A binder for this site on Arabidopsis coatomer subunit zeta faces a mixed chemical problem. The exposed edge of a β-strand offers backbone hydrogen bonds, while the surrounding helices and loops intersperse aliphatic and aromatic side chains with charges of both signs. All structures and binding effects described here are computational predictions, not measurements.

Target sequence: MILAVLFANSVGNVLIERFNGVPAEERLHWRSFLVKLGADNLKGVKNEELLVACHKSVYIVYTMLGDVSIFLVGKDEYDELALAETIYIITAAVKDVCGKPPTERVFLDKYGRICLCLDEIVWNGLLENTDKDRIKRLIRLKPPSEV

Starting design, a 69-residue minibinder: MSESELLAALVRYARAIGLHPSGSDLTIMRSGDYVYLKFPDPGVYDYDDDDDDYVYIYNLVRVRLRDLQ

Predicted complex (target, then binder):
């Protein structure tokens, strides 16, 4: 399951957060941890590079998206590959809404649209694991190069 | 392409973009048209809480399989 999605600016202020299955008393700790993780490790990250952190059977995939950092936290069926594929879907949608990798200003200007896209993507990932498996099966039914 | 040839190509790609894959903990993963290389980051290990648990940090890069040829 996806436990969290978090967007932060370059100074570590949270722009968007979503938690699923995380007790309210733990959310501040997660927020602080993710912000510190990004501050320590995202300097110089470029060109669709992802970072992965593994802690207590929880995977965190995170990267820069223009001036904004994004973090995706998952467990169980959401390993580092599943999270990586999901974060690329999210970053592609945000770039499409903004027309480019966003500055913080453009991100905030498009905030409502970004939240709608995020909630559509994340709800499918958090609530309907069967739909993800169905999408993978549909892609496999049309292999482009094996015929 | 053999697994060893694929690994060598992925390591060259990672180095070309400024990363330094080294050591024995290199993992190749495939999904669709993409190939992923996971390798340790020599960056920060951080304890999450009072349990003194380790956090392990990796780089993950992807490239289209055809672009490695």
């Amino acid at each position: 399951m996806i436990l969290a999605v978090l967007f932060a600016n370059s100074v570590g202020n949270v722009l968007i957060e979503r938690f699923n299955g995380v007790p309210a008393e733990e959310r501040l700790h997660w927020r602080s941890f993710l912000v510190k993780l990004g501050a320590d490790n995202l300097k110089g990250v470029k060109n669709e590079e992802l970072l992965v952190a593994c802690h207590k059977s929880v995977y965190i995939v995170y990267t820069m998206l223009g001036d904004v950092s994004i973090f995706l936290v998952g467990k169980d069926e959401y390993d580092e590959l599943a999270l990586a594929e999901t974060i690329y879907i999210i970053t592609a949608a945000v770039k499409d809404v903004c027309g480019k990798p966003p500055t913080e200003r453009v991100f905030l200007d498009k905030y409502g649209r970004i939240c709608l896209c995020l909630d559509e993507i994340v709800w499918n990932g958090l609530l309907e694991n069967t739909d993800k498996d169905r999408i993978k099966r549909l892609i496999r039914l049309k292999p482009p190069s094996e015929v | 392409m053999s697994e060893s040839e694929l690994l060598a190509a992925l390591v060259r790609y990672a180095r070309a973009i400024g990363l330094h894959p080294s050591g024995s903990d290199l993992t190749i993963m495939r999904s669709g048209d993409y190939v992923y290389l996971k390798f340790p980051d020599p960056g920060v290990y951080d304890y999450d809480d009072d349990d003194d648990d380790y956090v392990y940090i990796y780089n993950l890069v992807r490239v289209r399989l055809r672009d490695l040829q």

Residues belong to the binder unless marked as the target's. Initially, Tyr56, Tyr58 and Leu60 in the binder's third strand pair through their backbones with target Cys54, Val52 and Leu50. Each variant is built on, and compared with, the current lead, at first the starting design.

## Variant 1

With aspartate in place of Arg30 and valine in place of Asp48, the design ranks far lower. Arg30 only grazed target Leu81, and Asp48 was similarly peripheral to target His55 and Lys56. The variant cannot be placed reliably on the target, and those faint contacts do not explain why.

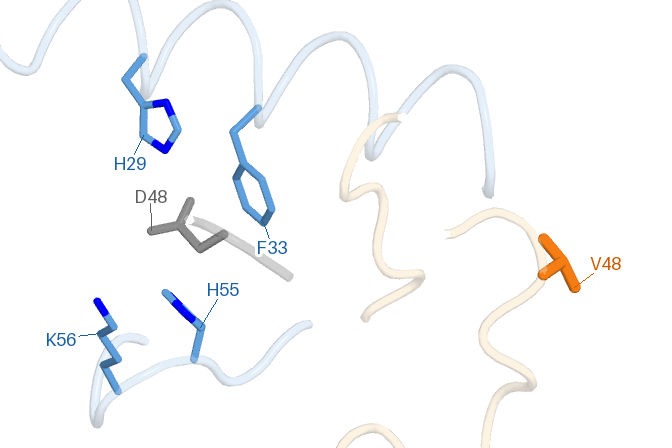
Valine in place of Asp48, overlaid on the earlier pose near target His55 and Lys56, with the old side chain gray, the new one orange and target residues blue. Dashes in these pictures mark polar contacts in a single prediction; the text follows the consensus of the predictions, so the two can differ.

## Variant 2

Phenylalanine in place of Leu60 leaves the ranking about the same. The ring keeps the backbone bond and the contacts with target Leu50 and Val52, and extends to target Glu80, Leu81 and Ala84. There appears to be room for more bulk but little reward, and leucine stays.

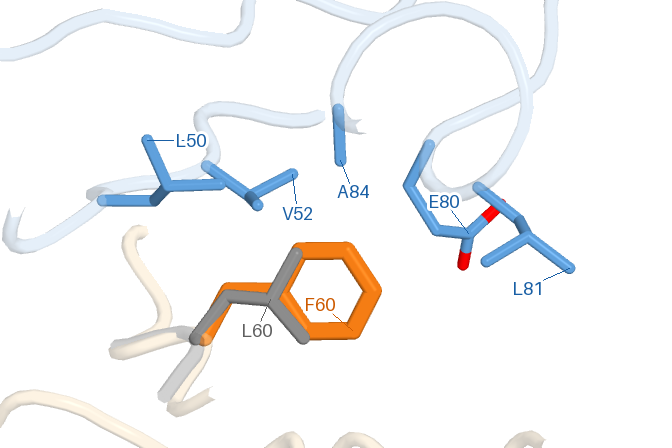
Phenylalanine in place of Leu60, with target Leu50, Val52, Glu80, Leu81 and Ala84.

## Variant 3

Isoleucine in place of Asp48 ranks far lower. Again no dependable pose emerges, this time from a single substitution. Since aspartate made so little contact, it may matter for the shape or solvation of its acidic loop, which a branched hydrophobic residue could disturb.

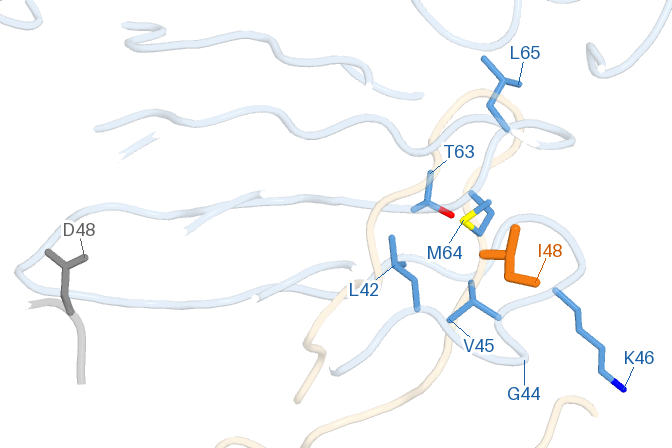
Isoleucine in place of Asp48, overlaid on the earlier pose, with target residues including Leu42, Val45 and Met64.

## Variant 4

Glutamate in place of Asp51, together with tyrosine in place of Asn59, ranks higher. Glu51 retains the salt bridge to target Lys56 and now also lies against that side chain. Where Asn59 hardly reached the target, Tyr59 rests on target Glu49 and Leu51, plausibly covering exposed nonpolar surface. Either substitution could be responsible, and both pass into the new lead.

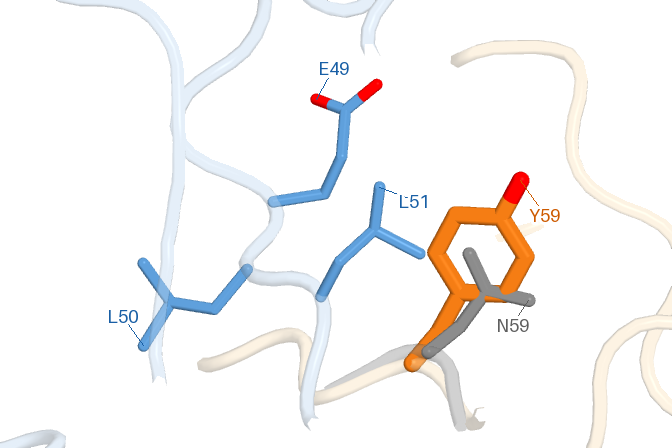
Tyrosine in place of Asn59, with target Glu49, Leu50 and Leu51.

## Variant 5

Arginine in place of Ile17 ranks lower. Isoleucine, in the binder's first helix, lay against target Asn47 and Glu49. Arginine loses the former contact but forms a salt bridge with target Glu49 and a backbone hydrogen bond to target Lys46. These exposed polar interactions may not repay the loss of a compact hydrophobic side chain.

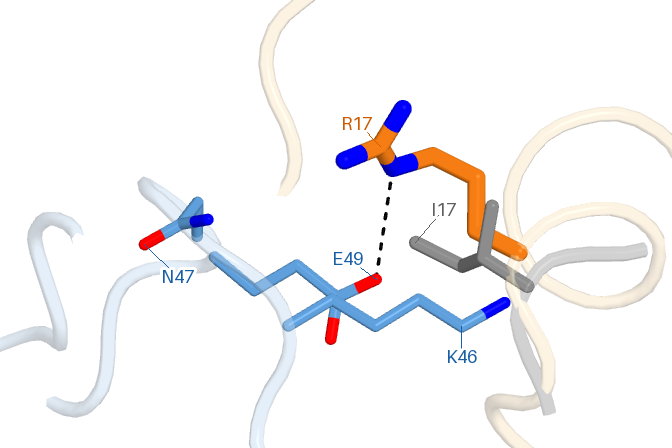
Arginine in place of Ile17, with target Lys46, Asn47 and Glu49.

## Variant 6

Combining arginine in place of Ile17 with phenylalanine in place of Tyr58 also ranks lower. Arg17 makes the same polar interactions as before. Phe58 preserves strand pairing but loses the hydroxyl's bond to target Glu80 and the packing against target Val52 and Glu80. Arginine alone already lowers the ranking, so phenylalanine need not be the cause.

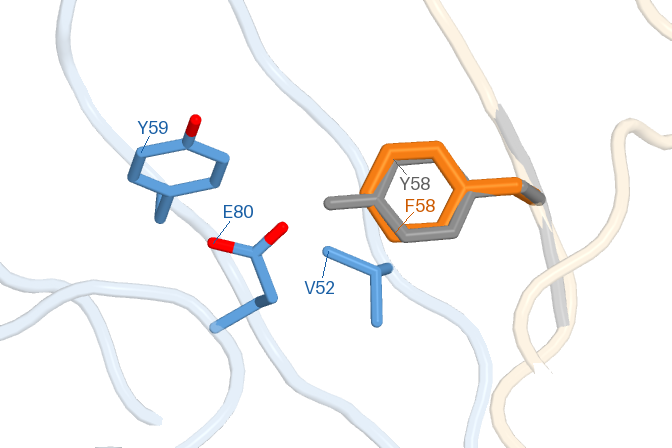
Phenylalanine in place of Tyr58, with target Val52, Tyr59 and Glu80.

## Variant 7

The design ranks higher with methionine in place of Asp41. This loop position had no persistent contact, whereas methionine reaches target Asn41 and Leu51. A flexible, uncharged chain probably suits the leucine's surface better than a carboxylate. Although the backbone bond from Tyr56 to target Cys54 and some packing elsewhere disappear, this becomes the current lead.

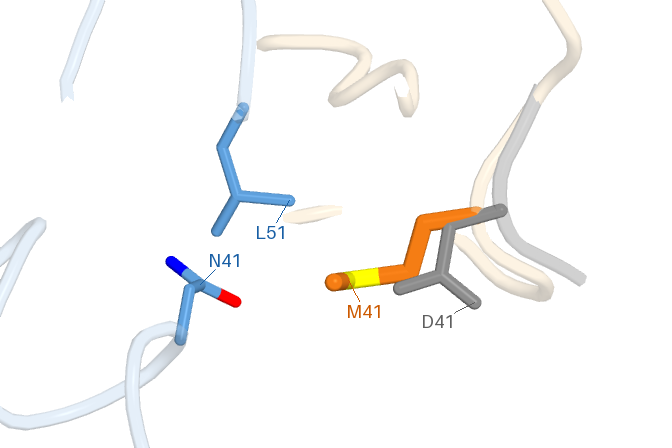
Methionine in place of Asp41, with target Asn41 and Leu51.

## Variant 8

On its own, phenylalanine in place of Tyr58 leaves the ranking essentially unchanged. In this background either residue engages the target through the backbone bond to target Val52, so the hydroxyl seems dispensable. Tyrosine is retained.

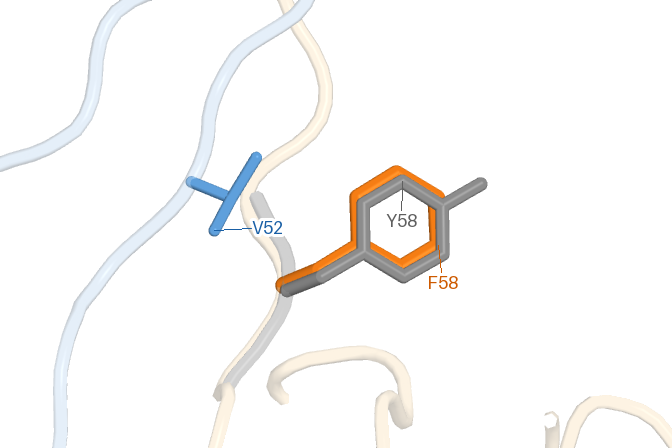
Phenylalanine in place of Tyr58, beside target Val52.

## Variant 9

Glutamate in place of Lys38 and tryptophan in place of Glu51 together rank far lower. Lys38, in the second strand, formed a salt bridge with target Glu80, and glutamate sets like charges side by side. Trp51 gives up the bridge to target Lys56 for contacts with target Trp30, Phe33 and His55. Repulsion is a plausible cause, though neither substitution is isolated.

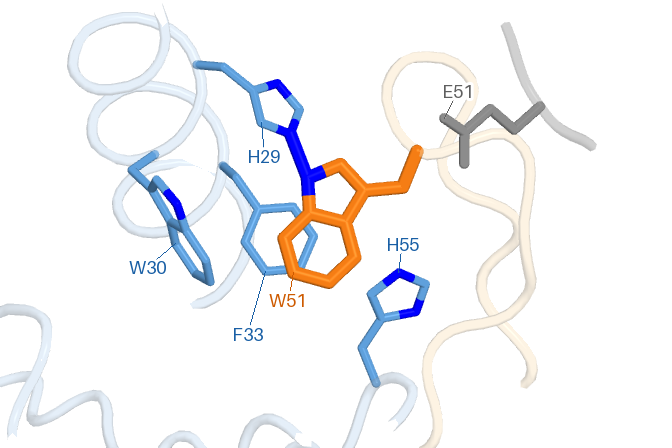
Tryptophan in place of Glu51, with the old binder overlaid on the new pose, near target Trp30, Phe33 and His55.

## Variant 10

Leucine in place of Lys38, with phenylalanine in place of Tyr58, ranks about level with the current lead. Leu38 trades the salt bridge for packing against target Val52 and Glu80, while Phe58 keeps its backbone bond. Nonpolar contact can apparently stand in for a positive charge at position 38. Neither substitution is adopted.

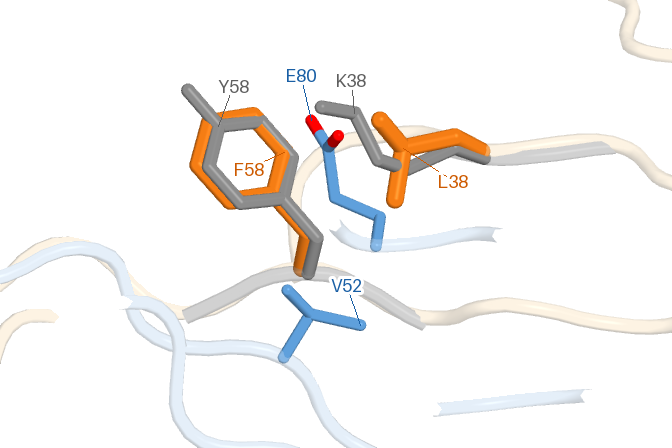
Leucine in place of Lys38 and phenylalanine in place of Tyr58, with the old binder overlaid on the new pose, near target Val52 and Glu80.

## Variant 11

In the Met41 background, arginine in place of Ile17 ranks far lower. Arginine again makes a backbone bond to target Lys46, but no salt bridge, and Val61 loses touch with target Glu49. Isoleucine only brushed the target here, so its value may lie partly in supporting the binder's own fold.

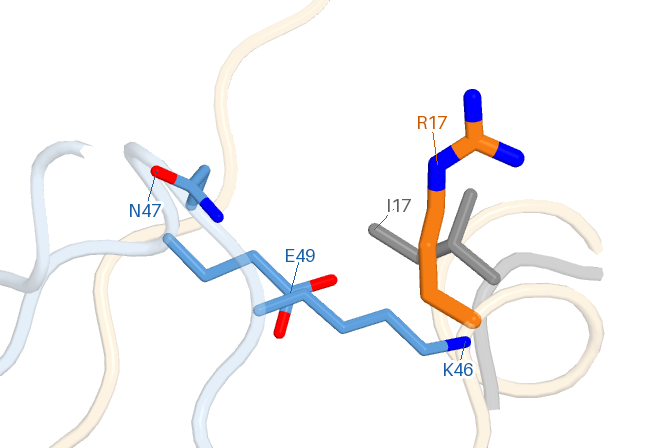
Arginine in place of Ile17, beside target Lys46, Asn47 and Glu49.

## Variant 12

Histidine in place of Val55, paired with isoleucine in place of Leu60, ranks far lower. Valine sat against target His55, which the incoming histidine scarcely meets. Ile60 reproduces leucine's contacts, while Leu19 and Val61 separate from target Glu49. Lost packing at position 55 may be responsible, but an effect of isoleucine's branching cannot be excluded.

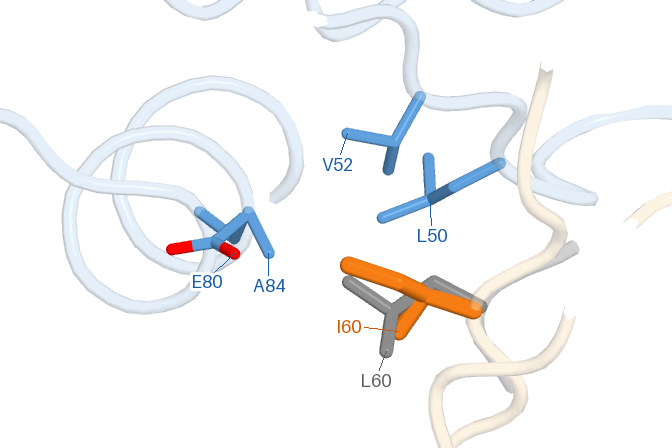
Isoleucine in place of Leu60, with target Leu50, Val52, Glu80 and Ala84.

## Variant 13

With arginine in place of Tyr36, the ranking falls far lower. The tyrosine ring, in the second strand, covered target Leu81, and the variant has no trustworthy pose. A flexible, charged side chain is probably a poor partner for this hydrophobic spot, despite the acidic residues nearby.

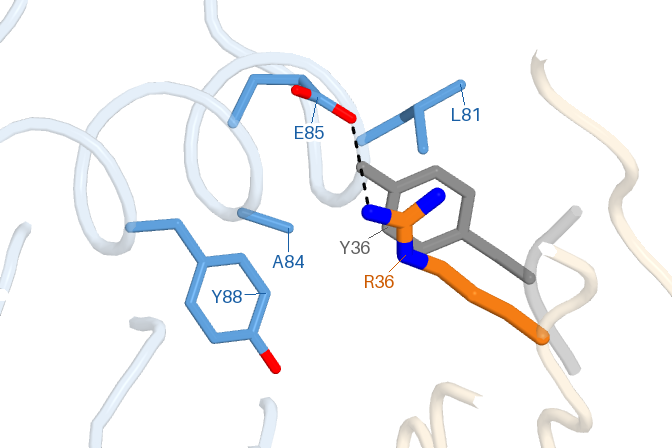
Arginine in place of Tyr36, with target Leu81, Ala84, Glu85 and Tyr88.

## Variant 14

Lysine in place of Ser31 and isoleucine in place of Tyr59 jointly rank lower. Ser31, in the first strand, touched target Leu81 and hydrogen-bonded to target Glu85. Lysine keeps only the leucine contact and forms no salt bridge. Ile59 largely loses tyrosine's hold on target Leu51, so either loss could account for the result.

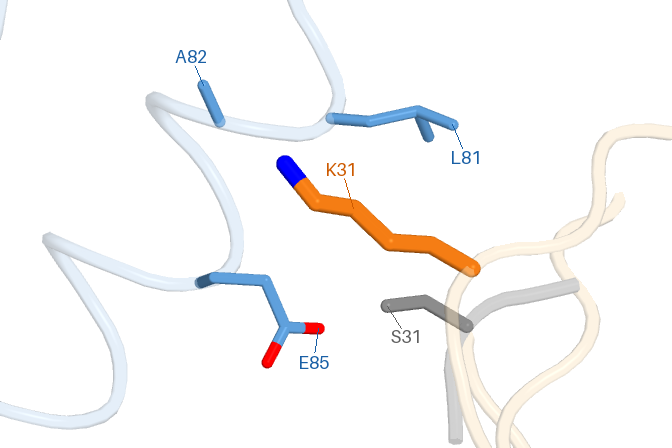
Lysine in place of Ser31, with target Leu81, Ala82 and Glu85.

## Variant 15

The design ranks lower with alanine in place of Leu19 and aspartate in place of Glu51. Alanine is too short to maintain leucine's packing against target Glu49, and Asp51 no longer bridges to target Lys56. Contacts gained along the third strand evidently do not compensate.

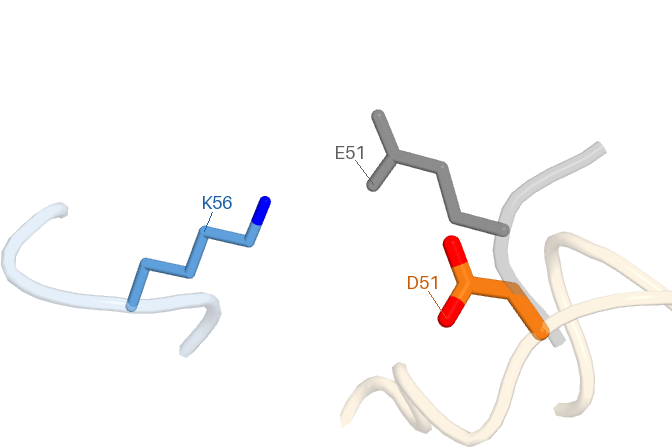
Aspartate in place of Glu51, near target Lys56.

## Variant 16

Glutamate in place of Ser31 ranks far lower. The hydrogen bond to target Glu85 vanishes and contact with target Leu81 fades. An acid close to target Glu85 is likely to be repelled, and since lysine also fails to bond there, a small hydroxyl group seems the better fit.

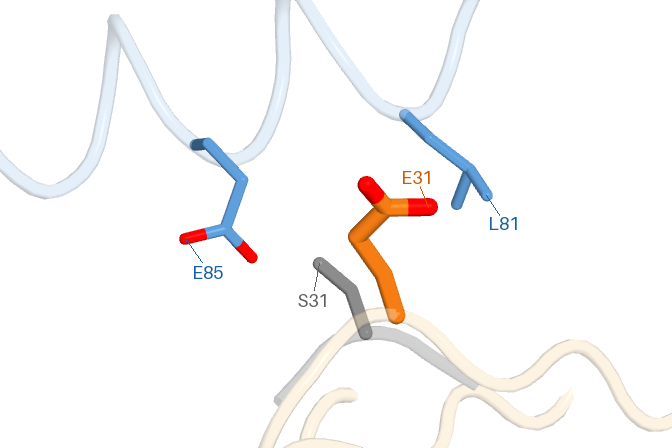
Glutamate in place of Ser31, with target Leu81 and Glu85.

## Variant 17

Proline in place of Asp46, with aspartate in place of Glu51, ranks higher. Neither new residue contacts the target steadily, and both the bridge to target Lys56 and the contact between Met41 and target Leu51 are lost. However, Tyr45 now meets target Phe33 and hydrogen-bonds to target Lys36, while Tyr47 settles against target His55. Proline may stiffen the loop so as to present these rings, although it is not tested alone. Both substitutions are kept.

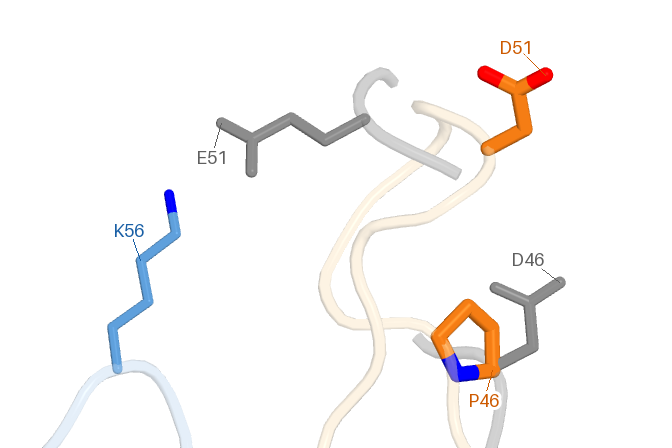
Proline in place of Asp46 and aspartate in place of Glu51, with target Lys56.

## What the predictions favor

Variant 17 is the best design overall and ranks far higher than the start, with a confidently predicted interface. Position 51 has reverted to aspartate, leaving Met41, Pro46 and Tyr59 as the net changes.

Final design: MSESELLAALVRYARAIGLHPSGSDLTIMRSGDYVYLKFPMPGVYPYDDDDDDYVYIYYLVRVRLRDLQ

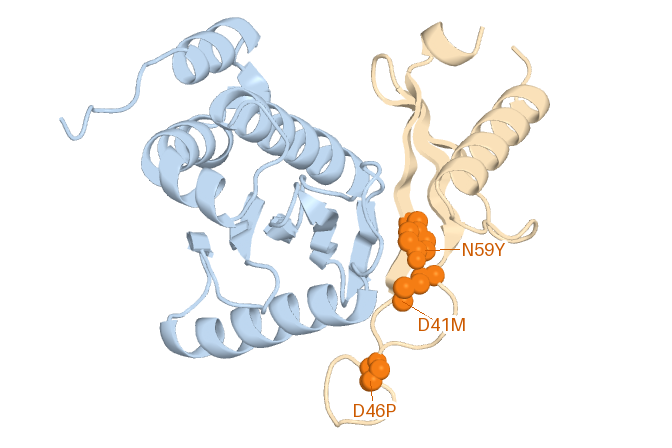
The final complex, with the target pale blue, the binder pale orange and side chains that differ from the start as orange spheres.

The predictions favor a strand paired with target Leu50, Val52 and Cys54, with leucine or phenylalanine at position 60 and either tyrosine or phenylalanine at 58. On the acidic helix, they favor small, hydrogen-bonding Ser31 by target Glu85, aromatic Tyr36 over target Leu81, and lysine or leucine at 38 by target Glu80. Methionine improves on aspartate at 41, and Tyr45 and Tyr47 engage the region around target Phe33. Hydrophobic Ile17, Leu19 and Val55 and aromatic Tyr59 also appear worth keeping, though the last three were changed only in pairs.

The models disfavor arginine at 17 or 36, branched hydrophobic residues at 48, an acid at 31 and probably one at 38. The salt bridge from position 51 appears optional, and a new ion pair is no guarantee of stronger predicted binding.